Changing a minibinder against thioredoxin

The target was a thioredoxin from Opisthokonta: MPKFLKNKDEFDTALSDAKAAKKWVVIDFTASWCGPCKMIAPKFEEMEKQFTNVAFYKIDVDDNDEVAEAQGISAMPTFKFFYDGVEEKSKTMKGANEAKLRSTLEEISK

The starting design was a 79-residue minibinder: DEEAAEKAVNKAVELAMKNINEEVLEEALRILSTLGNSKKGRALKRKLRLAIRTALAEKYGEELEGLSDEEYKEFLKNQ

The site took in the target's Trp33 to Pro36, a patch from Val61 to Glu69, the loop from Ile73 to Met76, and Lys94 and Gly95. The binder met it with helices 1 and 3 and a loop. Every structure and outcome here was computed, and none was measured. Changes always refer to binder residues.

Carrying alanine 51 to proline and glutamate 58 to valine, the modelled complex appeared far less stable than the starting design. These helix 3 residues had touched the target's Trp33 and Pro36, respectively. No reliable pose emerged, possibly because proline disrupts helices.

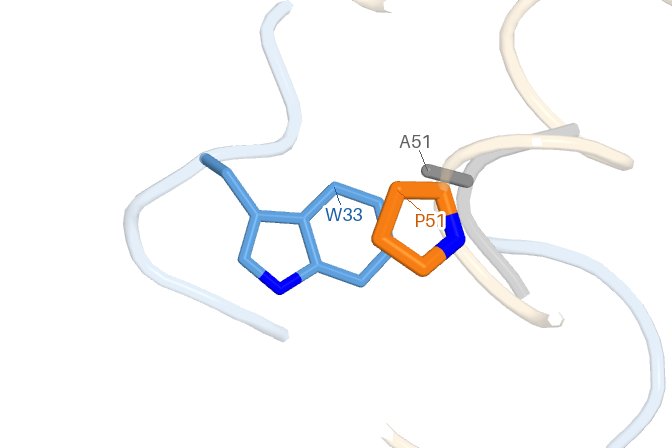
Alanine 51 to proline near Trp33, with the old side chain gray, the new one orange and target residues blue. Only one of the repeated predictions is pictured each time, with dashes for its possible hydrogen bonds; only those that persist from model to model count as bonds in the text.

Were the binder to take on lysine 47 to glutamate and arginine 53 to lysine, both in helix 3, the predicted result would be a large loss of binding. The originals had rested against the target's Trp33 and Ser74. The mutant's placement was uncertain, though Glu47 may have been repelled by the target's nearby Asp62.

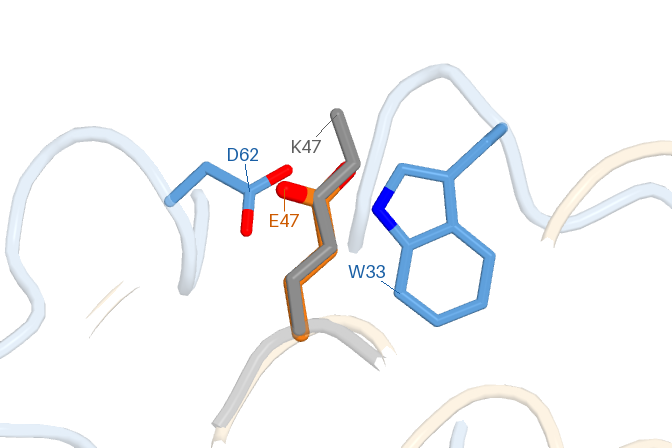
Lysine 47 to glutamate, laid onto the earlier pose, with the target's Trp33 and Asp62.

The predicted effect of leucine 50 to asparagine and glutamate 63 to asparagine was unfavorable. From helix 3, Leu50 had reached the target's Trp33, Val61, Ile73, Ser74 and Met76. Asparagine kept only Trp33 and Met76, hydrogen bonding to the latter's backbone, and loop position 63 lost its salt bridge to the target's Lys94. The pose shifted, suggesting that a polar side chain suited this greasy patch poorly.

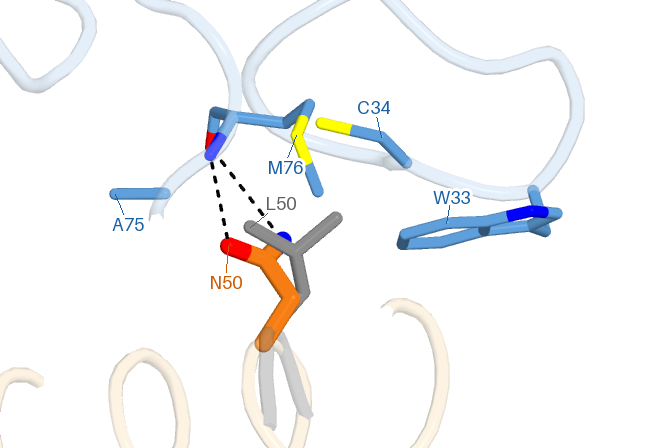
Leucine 50 to asparagine by the target's Trp33 and Met76, with the old binder laid onto the new pose.

With arginine 46 to glutamine and arginine 53 to lysine, the modelled complex looked less stable. In helix 3, Gln46 only grazed the target's acidic patch, where arginine had leaned on Asp65, and Lys53 hardly reached the target's Ser74.

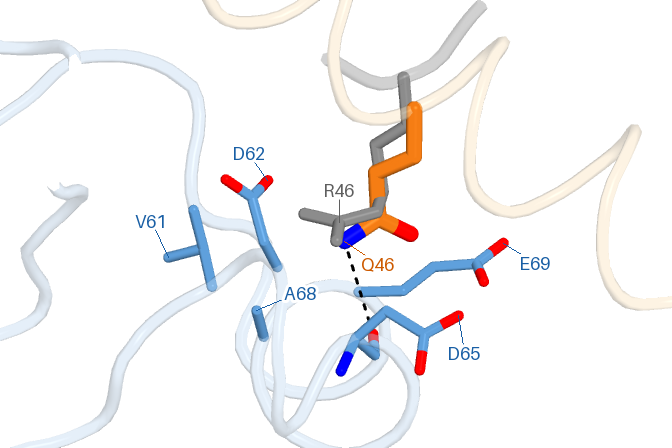
Arginine 46 to glutamine near the target's Asp65 and Glu69.

Changing arginine 53 to asparagine and glutamate 58 to aspartate was predicted to improve binding. Where arginine had simply touched the target's Ser74, Asn53 hydrogen bonded to its backbone and met Ala75, perhaps because a short amide fitted closer to that loop. Asp58 stayed against the target's Pro36. This mutant became the best design so far.

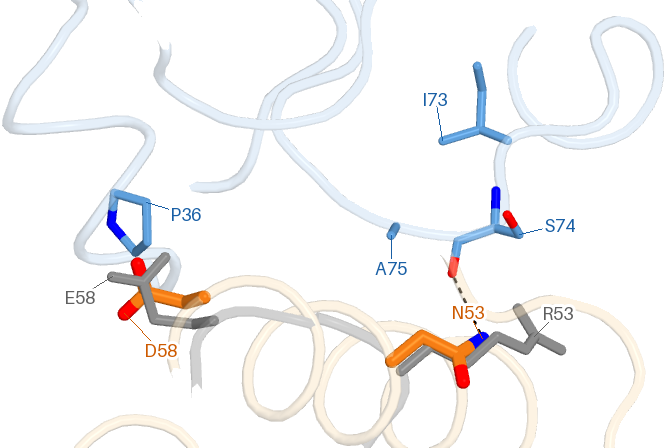
Arginine 53 to asparagine and glutamate 58 to aspartate, with the target's Pro36, Ser74 and Ala75.

For leucine 15 to lysine and alanine 57 to leucine, the computed effect was favorable. Position 15, in helix 1, made no lasting contact either way. In helix 3, Leu57 reached the target's Lys94 and Gly95, which alanine had not, plausibly covering bare surface. Both changes were carried forward.

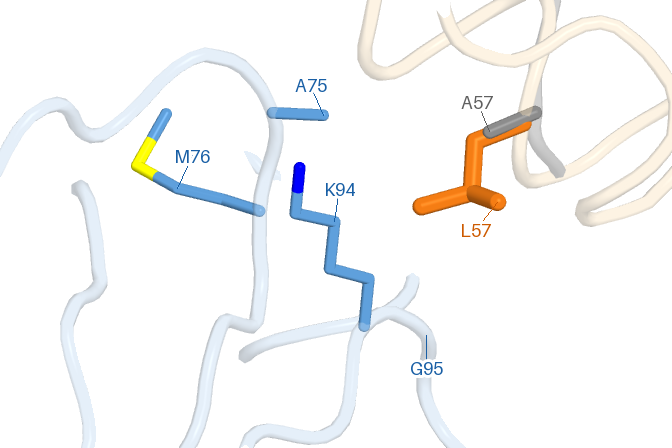
Alanine 57 to leucine by the target's Lys94 and Gly95.

Carrying asparagine 19 to aspartate and asparagine 37 to aspartate, the modelled complex appeared about as stable as the best design so far. Neither loop position held the target before or after, and the changes were dropped.

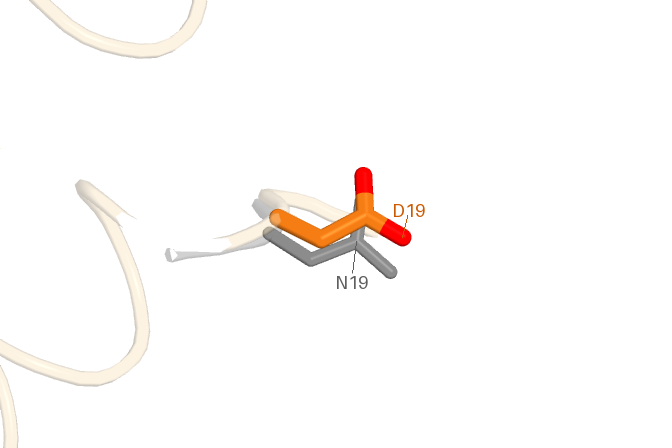
Asparagine 19 to aspartate, with no target residue close enough to draw.

Were the binder to take on valine 13 to isoleucine and lysine 47 to arginine, predicted binding would hardly change. Ile13, in helix 1, kept valine's contact with the target's Trp33, while Arg47 traded that tryptophan for a salt bridge to the target's Asp62, perhaps an even exchange. Neither was kept.

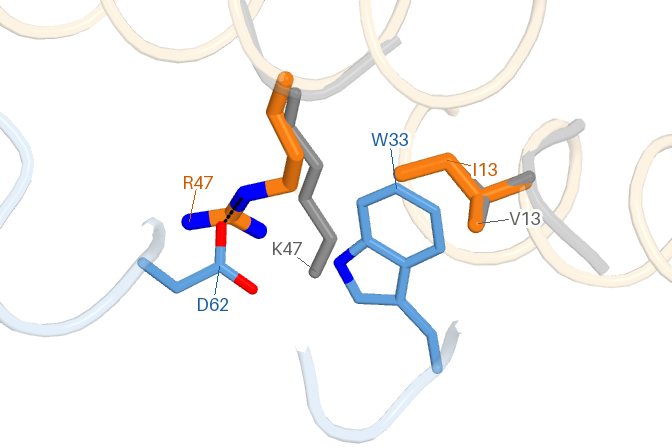
Lysine 47 to arginine and valine 13 to isoleucine, with the target's Trp33 and Asp62.

Arginine 46 to asparagine with leucine 57 to tryptophan had an unfavorable predicted effect. Position 46 lost a salt bridge to the target's Asp65. The bulky Trp57 lay against the target's Ala75 and Lys94 but missed Gly95, and the binder's Asn53 lost touch with Ala75.

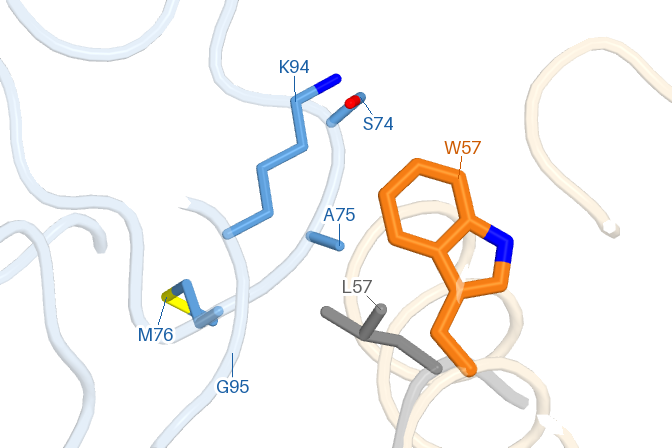
Leucine 57 to tryptophan by the target's Ala75, Lys94 and Gly95.

With leucine 64 to alanine in a loop and tyrosine 72 to glutamine in helix 4, the modelled complex looked more stable. Neither position engaged the target before or after, and the binder's Glu65 lost its salt bridge to the target's Lys94, so the contacts did not explain the gain. This became the best design so far.

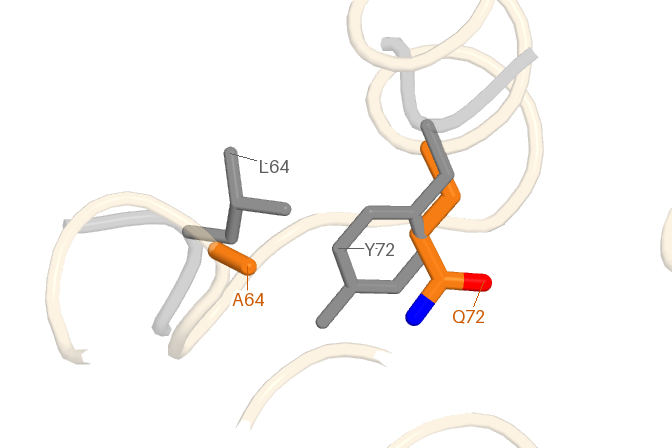
Leucine 64 to alanine and tyrosine 72 to glutamine, with no target residue close enough to draw.

Changing valine 13 to asparagine and leucine 57 to arginine was predicted to weaken binding. Asn13 only brushed the target's Trp33, where valine had offered a nonpolar surface. Arg57 hydrogen bonded to the backbone of the target's Lys94 but gave up Gly95.

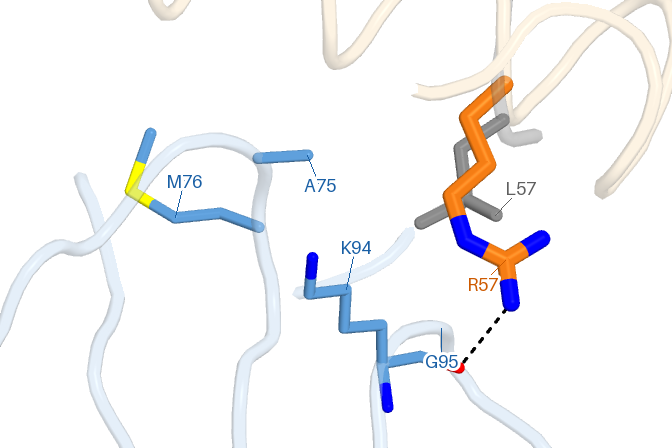
Leucine 57 to arginine by the target's Lys94 and Gly95.

The computed effect of alanine 51 to phenylalanine and glutamate 65 to tryptophan was strongly unfavorable. Phe51 still touched the target's Trp33, and in the binder's loop Trp65 spread from the target's Lys94 onto Ser74 and Ala75. But the binder's Lys47 lost Trp33 and its Met17 lost Pro36, hinting at crowding.

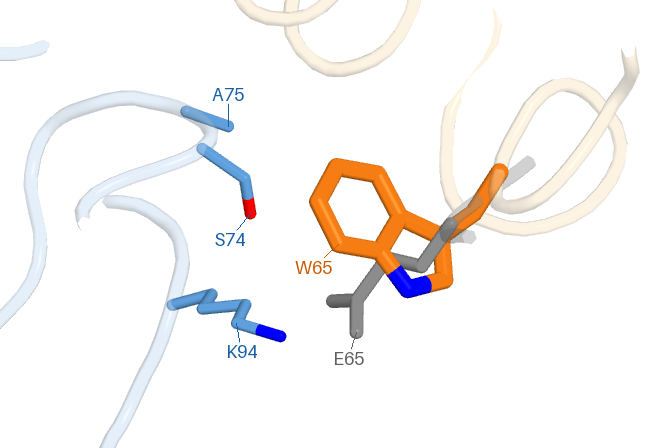
Glutamate 65 to tryptophan by the target's Ser74, Ala75 and Lys94.

Carrying methionine 17 to glutamine and aspartate 58 to glutamate, the modelled complex appeared less stable. From helix 1, Met17 had spanned the target's Trp33, Cys34 and Pro36, while the more polar glutamine kept only Trp33. Position 58 still met Pro36.

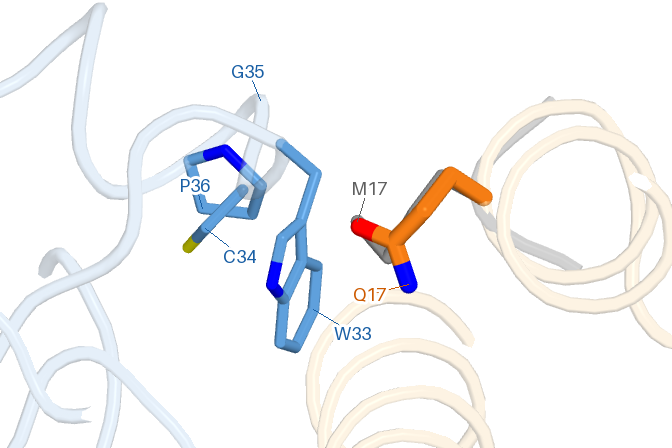
Methionine 17 to glutamine by the target's Trp33, Cys34 and Pro36.

Were the binder to take on asparagine 53 to tyrosine and leucine 57 to histidine, a loss of binding would be expected. Tyr53 touched the target's Ser74 without asparagine's backbone hydrogen bond, and His57 kept the target's Lys94 but swapped Gly95 for Ala75.

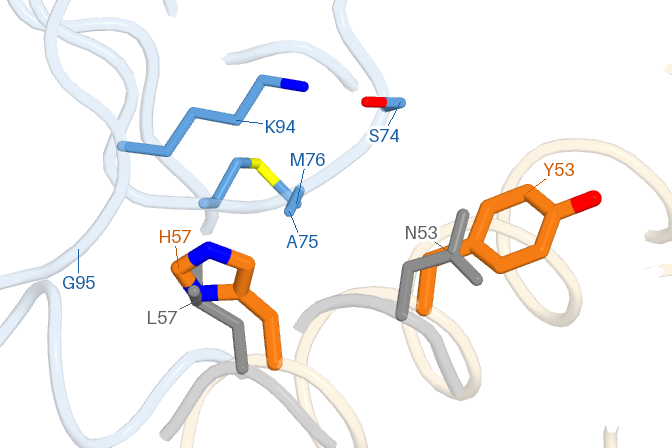
Leucine 57 to histidine and asparagine 53 to tyrosine, with the target's Ser74, Ala75, Lys94 and Gly95.

Threonine 54 to leucine with glutamate 62 to tyrosine had a strongly unfavorable predicted effect. In helix 3, Thr54 had hydrogen bonded to the backbone of the target's Met76. Leucine, lacking a hydroxyl, lay against Trp33, Cys34 and Pro36 instead, and the binder's Met17, Asn53 and Leu57 all lost contacts. Loop position 62 had no lasting contact either way, making position 54 the likelier cause.

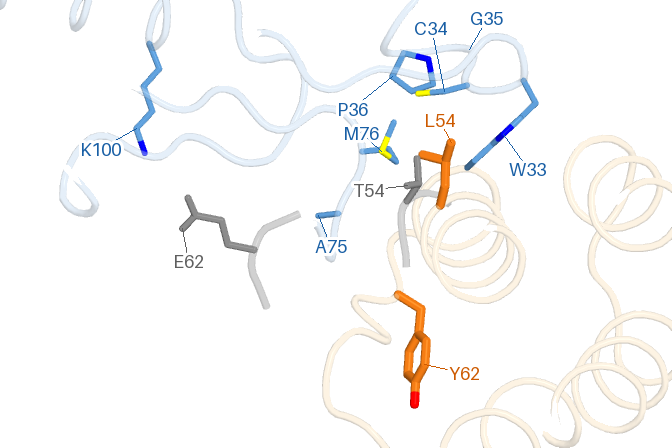
Threonine 54 to leucine and glutamate 62 to tyrosine, with the target's Trp33, Cys34, Pro36 and Met76.

With leucine 57 to aspartate and aspartate 58 to leucine, the modelled complex looked less stable. The short, charged Asp57 let go of the target's Lys94 and Gly95 and only skimmed Ala75. Leu58 remained against the target's Pro36.

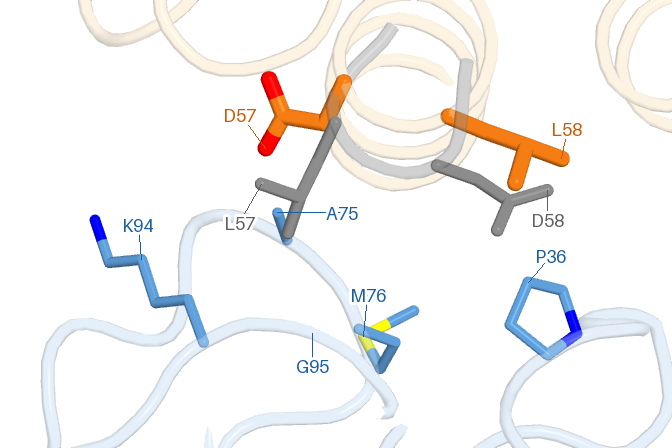
Leucine 57 to aspartate and aspartate 58 to leucine, with the target's Pro36, Ala75, Lys94 and Gly95.

The overall best design carried Lys15, Asn53, Leu57, Asp58, Ala64 and Gln72. It had a confidently modelled interface and was predicted to bind far better than the start.

Its sequence was: DEEAAEKAVNKAVEKAMKNINEEVLEEALRILSTLGNSKKGRALKRKLRLAINTALLDKYGEEAEGLSDEEQKEFLKNQ

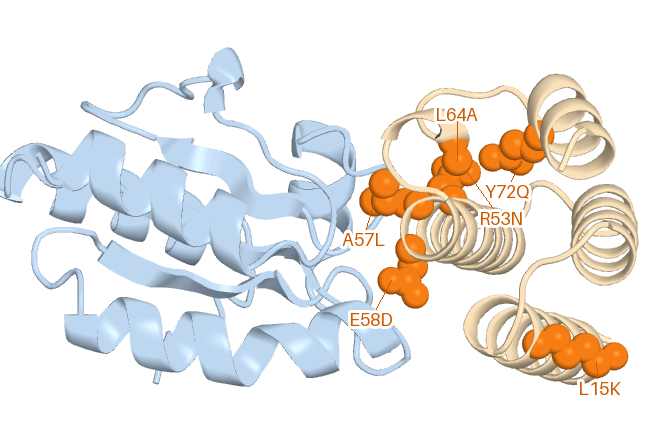
The whole final complex, with the target pale blue, the binder pale orange and the changed side chains as orange spheres.

Because changes came in pairs, each position's role is an inference. The predictions favored nonpolar cover for the target's Trp33: valine or isoleucine at binder position 13, methionine at 17, a small alanine at 51, and leucine at 50, which also reached Ile73 and Met76. They favored compact polar side chains, Asn53 and Thr54, for hydrogen bonds to the backbone of the target's Ser74 and Met76. Leu57 suited the target's Lys94 and Gly95, Asp58 sat against Pro36, and position 47 did best with a positive charge.

The predictions disfavored mutants with polar replacements at 13, 17 or 50, aromatic or charged ones at 57, or shorter neutral ones for Arg46. The largest predicted losses came with proline or phenylalanine at 51, glutamate at 47, and leucine in place of Thr54.